The target is a cyclase from Streptomycetaceae.

Target sequence: MSMVKESVDVAVPLHAAYNQWTLAEEFPRFMEGVDSVSRLDSRHNHWQTSIDGVTREFDTEIVDQEPEELIAWRGMDGEAERKEVVTFRRLDPGHTRVTLAVDLRPAGPGEKAADVRGEVDRRVKGDLRRFKEYVEERARGRGGAG

Starting minibinder sequence: PRYRLIIRLLAGDDPDAAERRRRRILRLASRLIDLFGDTVDAEDLLEIIVSLAEAIQSNGPGSVEFEFELVPVD

This is the structural model for those sequences.
Amino acid sequence: MSMVKESVDVAVPLHAAYNQWTLAEEFPRFMEGVDSVSRLDSRHNHWQTSIDGVTREFDTEIVDQEPEELIAWRGMDGEAERKEVVTFRRLDPGHTRVTLAVDLRPAGPGEKAADVRGEVDRRVKGDLRRFKEYVEERARGRGGAG
Amino acid sequence: PRYRLIIRLLAGDDPDAAERRRRRILRLASRLIDLFGDTVDAEDLLEIIVSLAEAIQSNGPGSVEFEFELVPVD
Repeated sequence: MSMVKESVDVAVPLHAAYNQWTLAEEFPRFMEGVDSVSRLDSRHNHWQTSIDGVTREFDTEIVDQEPEELIAWRGMDGEAERKEVVTFRRLDPGHTRVTLAVDLRPAGPGEKAADVRGEVDRRVKGDLRRFKEYVEERARGRGGAG
Repeated sequence: PRYRLIIRLLAGDDPDAAERRRRRILRLASRLIDLFGDTVDAEDLLEIIVSLAEAIQSNGPGSVEFEFELVPVD
């Protein structure tokens, strides 16, 4: 397997789910290990992460964006270590399926591909679960009261 | 890109809408093939493309049924 693909169904309209994923600066609110994301321009973001005690900084480029259908981005550092796409499917007027797909780099020396896949899969599932909680809470909270 | 997407219309009640939808799917899928085609297995890539096609179908008007196939490019 060369990628992980996971989905979550969220109780918000299509536009709300999509719009939340355009707000990259809010990714730290639901993505584990992401300390900050700053917008450099309309297609580029700067990330700071702390995963397993390792702090990294890197830039990403949005390579495709179709309103309410998909956003795709890739890492710009070195080997383009991560390519990601999120897609949005309307289930009904108040429910949306969000699917996140992430490619996997080959396992390193002494490392099993299945272990790499399992770790990434756990992270993607967790991030989608937190995204669901975050976006649904905001929809109920009516923005202004926080 | 190492793959080309083939889309076959199985059913639909509006040929013009089906063709617009088919072209939109082909265009967006081509970009996903370019992005992932060197690093992702054909089966996984097809699953992403099907997810995209379903999103395009569910977000637009009308009912249409397509069949999808990725084929290697010589």

All structures and binding effects described here are computed predictions, and experiments might show something different.

The first mutant carries L52A in helix 2 of the binder, and its predicted affinity rises above that of the starting design. L52 rests against target L70, whereas alanine only grazes target L70 and T87. Binder L28 now meets target L70, and binder S51 hydrogen-bonds to target T87, suggesting that the smaller side chain lets the helices settle more favorably. This mutant becomes the parent, the best design so far, on which further mutations are made.

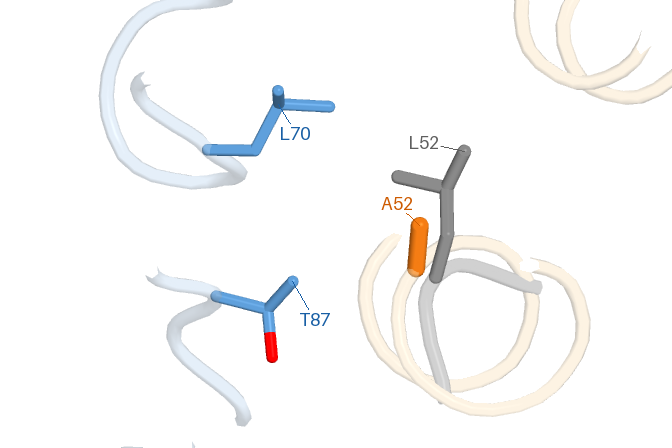
L52A beside target L70 and T87, with the old side chain in gray, the new one in orange and target residues in blue. Dashes in these pictures mark polar contacts in a single prediction; a bond that most other predictions lack is treated as absent in the text.

The D44I/A52Y mutant is expected to bind far less tightly than the parent. Binder D44, in helix 2, hydrogen-bonds to target S2 and M3, which an isoleucine side chain cannot do, and tyrosine puts bulk back at position 52. Either could be harmful, but the mutant has no reliable bound structure to examine, and it is discarded.

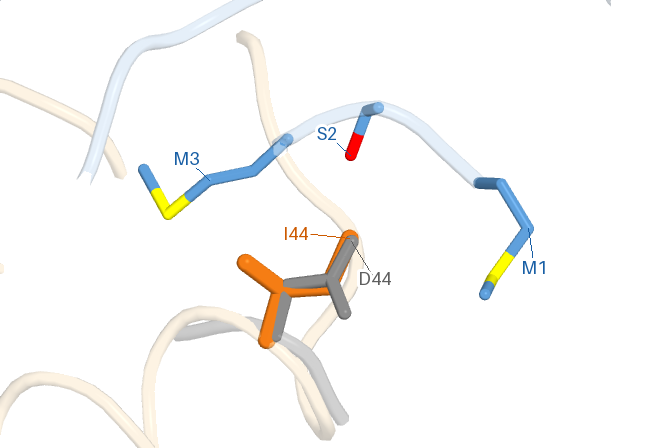
D44I laid onto the parent's pose, near target M1, S2 and M3.

The V40L mutant, altered in the loop between the binder's helices, is predicted to bind worse. Valine lies against target M3, while leucine only brushes target D103. Hydrogen bonds from binder D41 and D44 to the target's N-terminal segment are also lost, so the longer side chain may displace the loop in this background. The parent is retained.

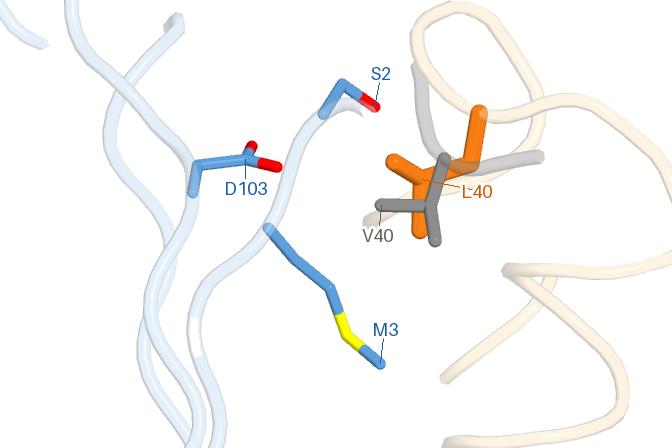
V40L with target S2, M3 and D103.

For F36L/E47R, computed affinity is far lower than the parent's. In helix 1, binder F36 contacts target K83, V85 and D103, and in helix 2, E47 lies along target K5. Leucine offers less surface than the ring, and arginine brings a positive charge toward a lysine. Both explanations are tentative because the mutant cannot be placed with confidence, and neither mutation is kept.

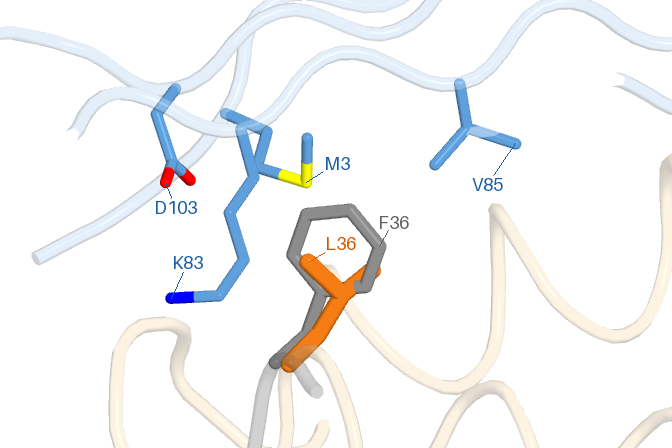
F36L among target M3, K83, V85 and D103.

One would expect the R24N/R31F/T39G mutant to bind much more weakly than the parent. The mutations remove the helix 1 salt bridges from R24 to target E69 and from R31 to target D64 and E66. Glycine may also loosen the binder's loop, where T39 makes only glancing contacts. Lost charge pairing is a plausible cause, though no dependable complex emerges, and the parent stands.

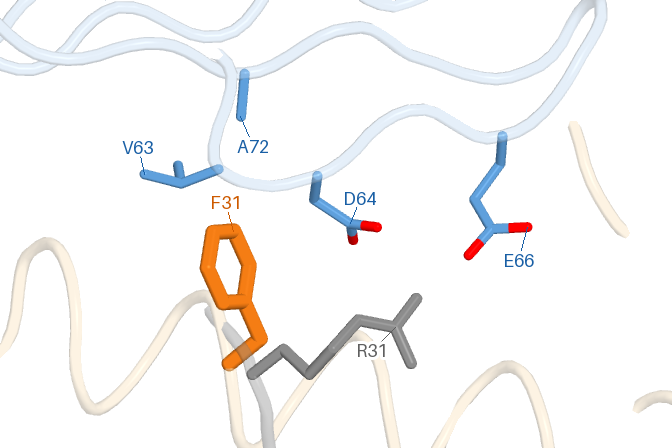
R31F near target V63, D64, E66 and A72.

In the modelled complex, L35W/F36Y binds far less favorably than the parent. Binder L35 sits against target V63 and K83 and hydrogen-bonds to the latter through its backbone. Enlarging both it and the neighboring F36 may overcrowd this end of helix 1, but the mutant's placement is too uncertain to tell. The pair is dropped.

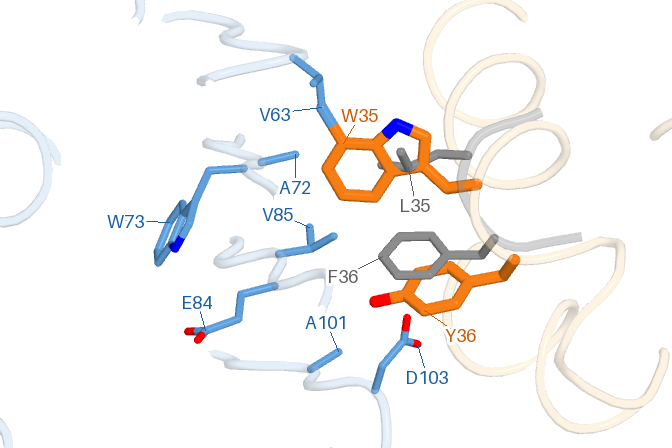
L35W and F36Y with target residues including V63, A72, V85 and D103.

The predicted affinity of R24Y/E54D/N59F sinks far below the parent's. Tyrosine removes the salt bridge from binder R24 to target E69, and aspartate shortens the helix 2 side chain that pairs with target R89. Phenylalanine lacks the amide of binder N59, a residue that hydrogen-bonds to the backbone of target E68, F88 and R90. No trustworthy binding geometry results, the effects cannot be separated, and the parent is unchanged.

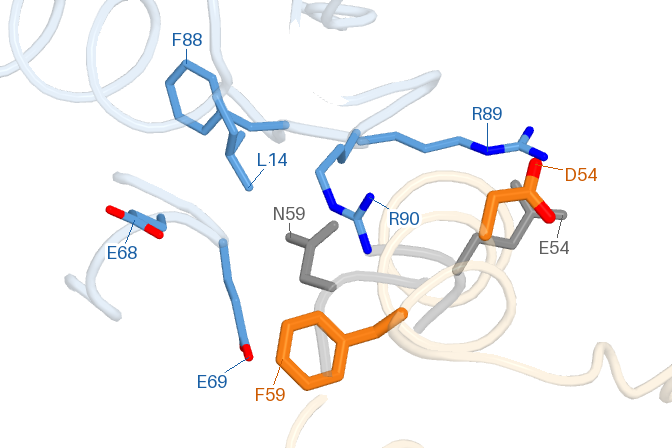
N59F and E54D near target L14, E68, E69, F88, R89 and R90.

The V40T/D44Y mutant should, by prediction, bind less tightly than the parent. Threonine gives up the valine's contact with target M3 and only skims target S2. Tyrosine lies against target M1 and M3 but lacks the hydrogen bonds of D44, and binder D41 loses its bond to target S2. A new contact between binder I56 and target E69 apparently does not compensate, and the mutant is set aside.

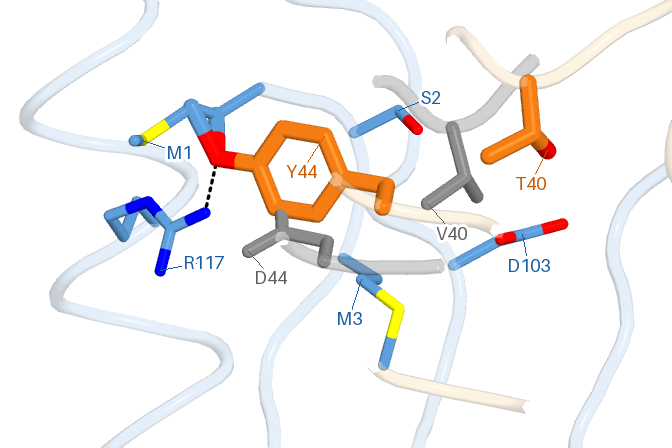
D44Y and V40T with target M1, S2, M3, D103 and R117.

The L28V/V40L/N59R mutant is predicted to bind far better. At the end of helix 2, R59 keeps the contact with target L14 and trades the asparagine's hydrogen bonds for salt bridges to target E68 and E69. Binder residue 28 shifts from target L70 to E66, and binder L40 meets target S2 and M3. Binder R24 gains a salt bridge to target E66, while binder E47 and I56 reach target M3 and E69, respectively.

Better charge pairing is an attractive explanation, although no mutation is isolated here. V40L was unfavorable alone, and the same hydrogen bonds from binder D41 and D44 disappear again, so its companions may offset its cost or change its fit. All three mutations pass into the new parent.

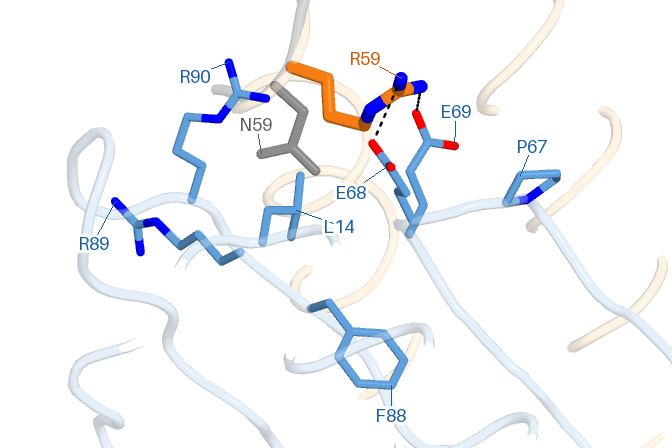
N59R with target residues including L14, E68 and E69.

For I56G, computed affinity is far lower than the parent's. Binder I56 leans on target E69 from helix 2. Glycine removes that side chain and favors helices poorly, so both packing and local structure may suffer. No reliable complex is available to distinguish these effects, and isoleucine stays.

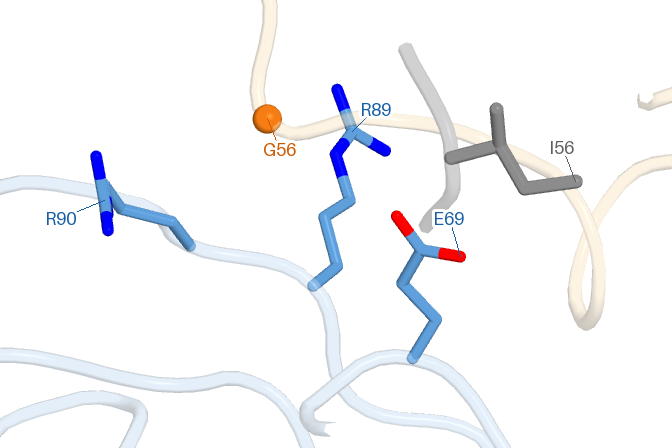
I56G laid onto the parent's pose, near target E69, R89 and R90.

One would expect D38P/S51A to bind more tightly than the parent. A51 gives up the serine's hydrogen bond to target T87, and loop position 38 has no lasting target contact before or after. Nearby, however, binder T39 gains a hydrogen bond to target D103, and binder L40 and F36 gain contacts with target D103 and E84, respectively. Proline may set the loop in a useful shape, though the alanine could also contribute. Both are carried forward.

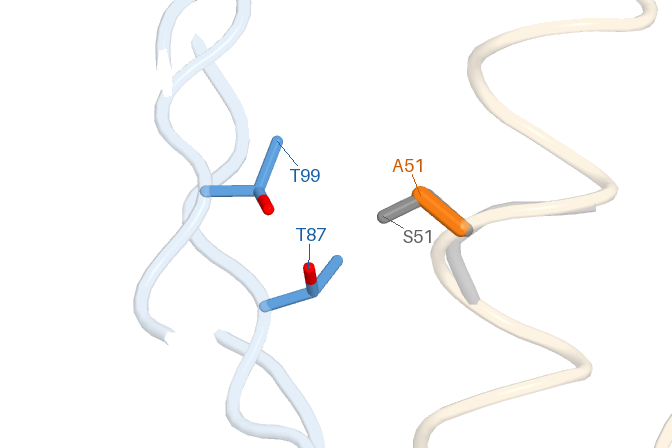
S51A beside target T87 and T99.

When modelled with the target, F36T/A55I binds far less favorably than the parent. Threonine removes the ring that spans target K83, E84, V85 and D103, while isoleucine adds a branched side chain where binder A55 fits against target E69. A gap at one site or crowding at the other could be responsible, but the bound arrangement is uncertain. Neither mutation is adopted.

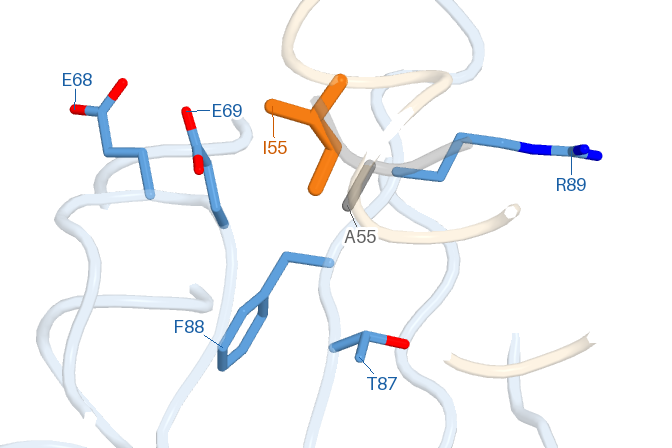
A55I among target E68, E69, T87, F88 and R89.

The predicted affinity of R21T/R24H/P72R rises above the parent's. H24 replaces the arginine's salt bridges to target E66 and E69 with hydrogen bonds, and binder R27 gains a salt bridge to target E66. These acidic residues thus still have polar partners. Binder positions 21, in helix 1, and 72, in strand 2, make no persistent target contact in either form, so the contacts do not fully explain the gain. This mutant becomes the parent.

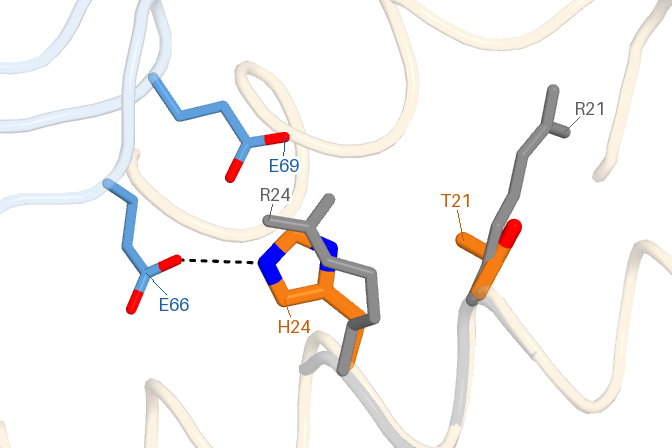
R24H and R21T with target E66 and E69.

The F36I/D41F/E47K mutant is expected to bind far less tightly than the parent. Of the phenylalanine's partners, I36 retains only target K83. Binder K47 still touches target K5 but cannot form the glutamate's salt bridge, and loop residue 41 loses its faint contact with target M1. Binder R27 also loses its bridge to target E66, and binder L35 its packing against target K83. Poorer packing and charge matching probably both matter, and the mutant is discarded.

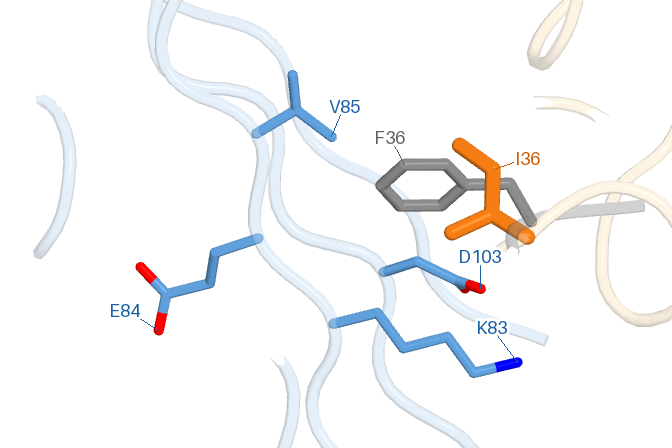
F36I with target K83, E84, V85 and D103.

The R31Y/R59E mutant is predicted to bind far worse. Y31 stays against target D64 without the salt bridges to target D64 and E66. E59 still touches target L14 and E69, but it forfeits the arginine's bridges and places a negative charge near target E68. Because much of the packing survives, charge is the likely cause. The parent keeps both arginines.

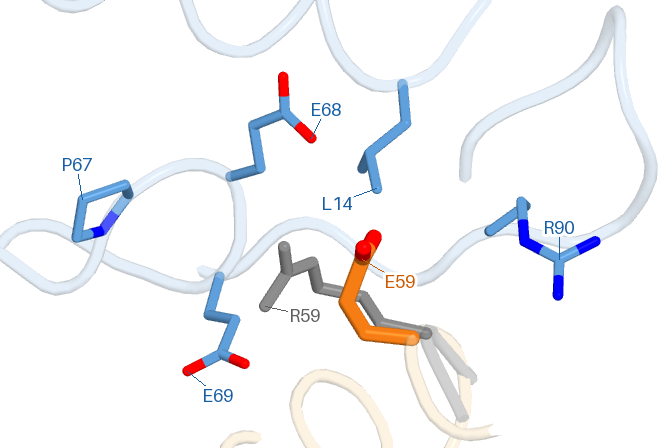
R59E near target L14, P67, E68, E69 and R90.

For G62S/V73L, computed affinity is similar to the parent's. Both positions lie in binder loops and make no sustained target contact before or after mutation. The salt bridge from binder R27 to target E66 disappears without evident cost, suggesting that it is dispensable. The parent is retained.

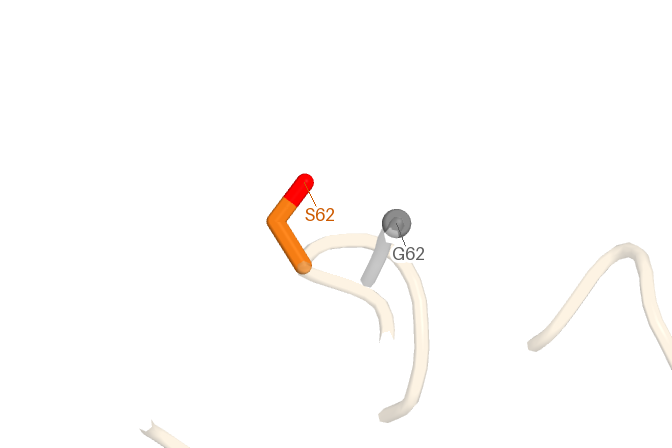
G62S, with no target residue close enough to be drawn.

One would expect G62S/D74N to bind about as tightly as the parent. Neither loop position 62 nor the binder's C-terminal residue 74 engages the target steadily in either form, which is consistent with the neutral outcome. These mutations are not carried forward.

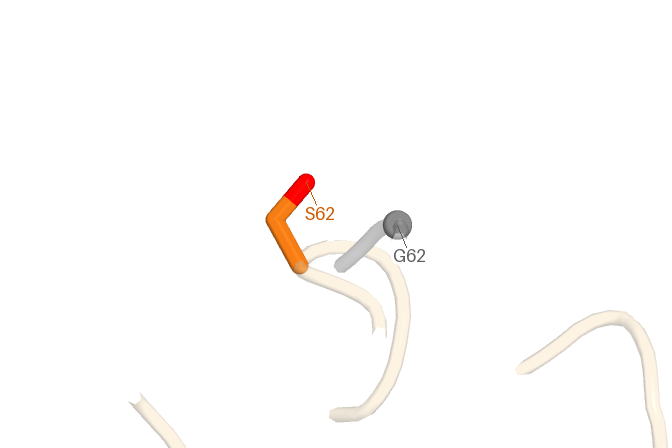
G62S in the G62S/D74N mutant, with no target residue near enough to show.

The best design overall therefore combines R21T, R24H, L28V, D38P, V40L, S51A, L52A, N59R and P72R. Its interface is modelled with confidence, and it is predicted to bind far better than the starting design.

Final sequence: PRYRLIIRLLAGDDPDAAERTRRHILRVASRLIDLFGPTLDAEDLLEIIVAAAEAIQSRGPGSVEFEFELVRVD

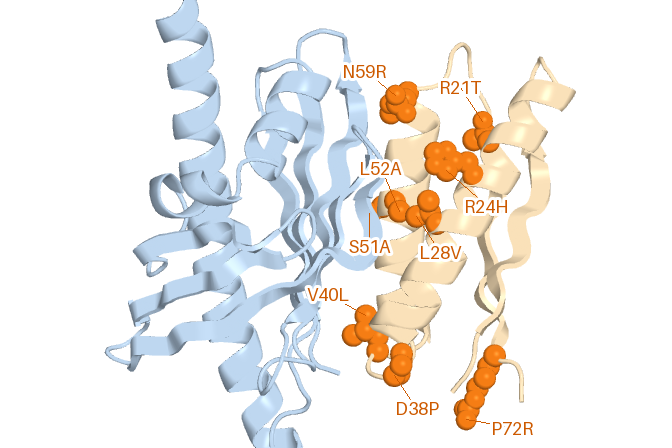
The final complex, with the target in pale blue, the binder in pale orange and side chains that differ from the start as orange spheres.

The predictions favor a binder that meets the target's acidic stretch of D64, E66, E68 and E69 with positive or hydrogen-bonding side chains: arginine at binder positions 31 and 59, supported by histidine or arginine at 24. Glutamates at binder positions 47 and 54 supply the opposite charge for target K5 and R89. The favored packing places binder L35 and F36 around target V63, K83 and V85, binder L40 and I48 against target M3, and binder A55 and I56 against target E69. Alanine suits binder position 52 and is accommodated at 51, alongside a proline at 38 in the loop that reaches target D103.

The predictions disfavor glycine at binder position 56 and, with less certainty because the mutations came in combinations, replacing F36, adding bulk at 35, 52 or 55, putting isoleucine or tyrosine at 44, removing the charge at 31, or reversing it at 47 or 59. The substitutions tried at binder positions 62, 73 and 74, away from the interface, offer no predicted gain.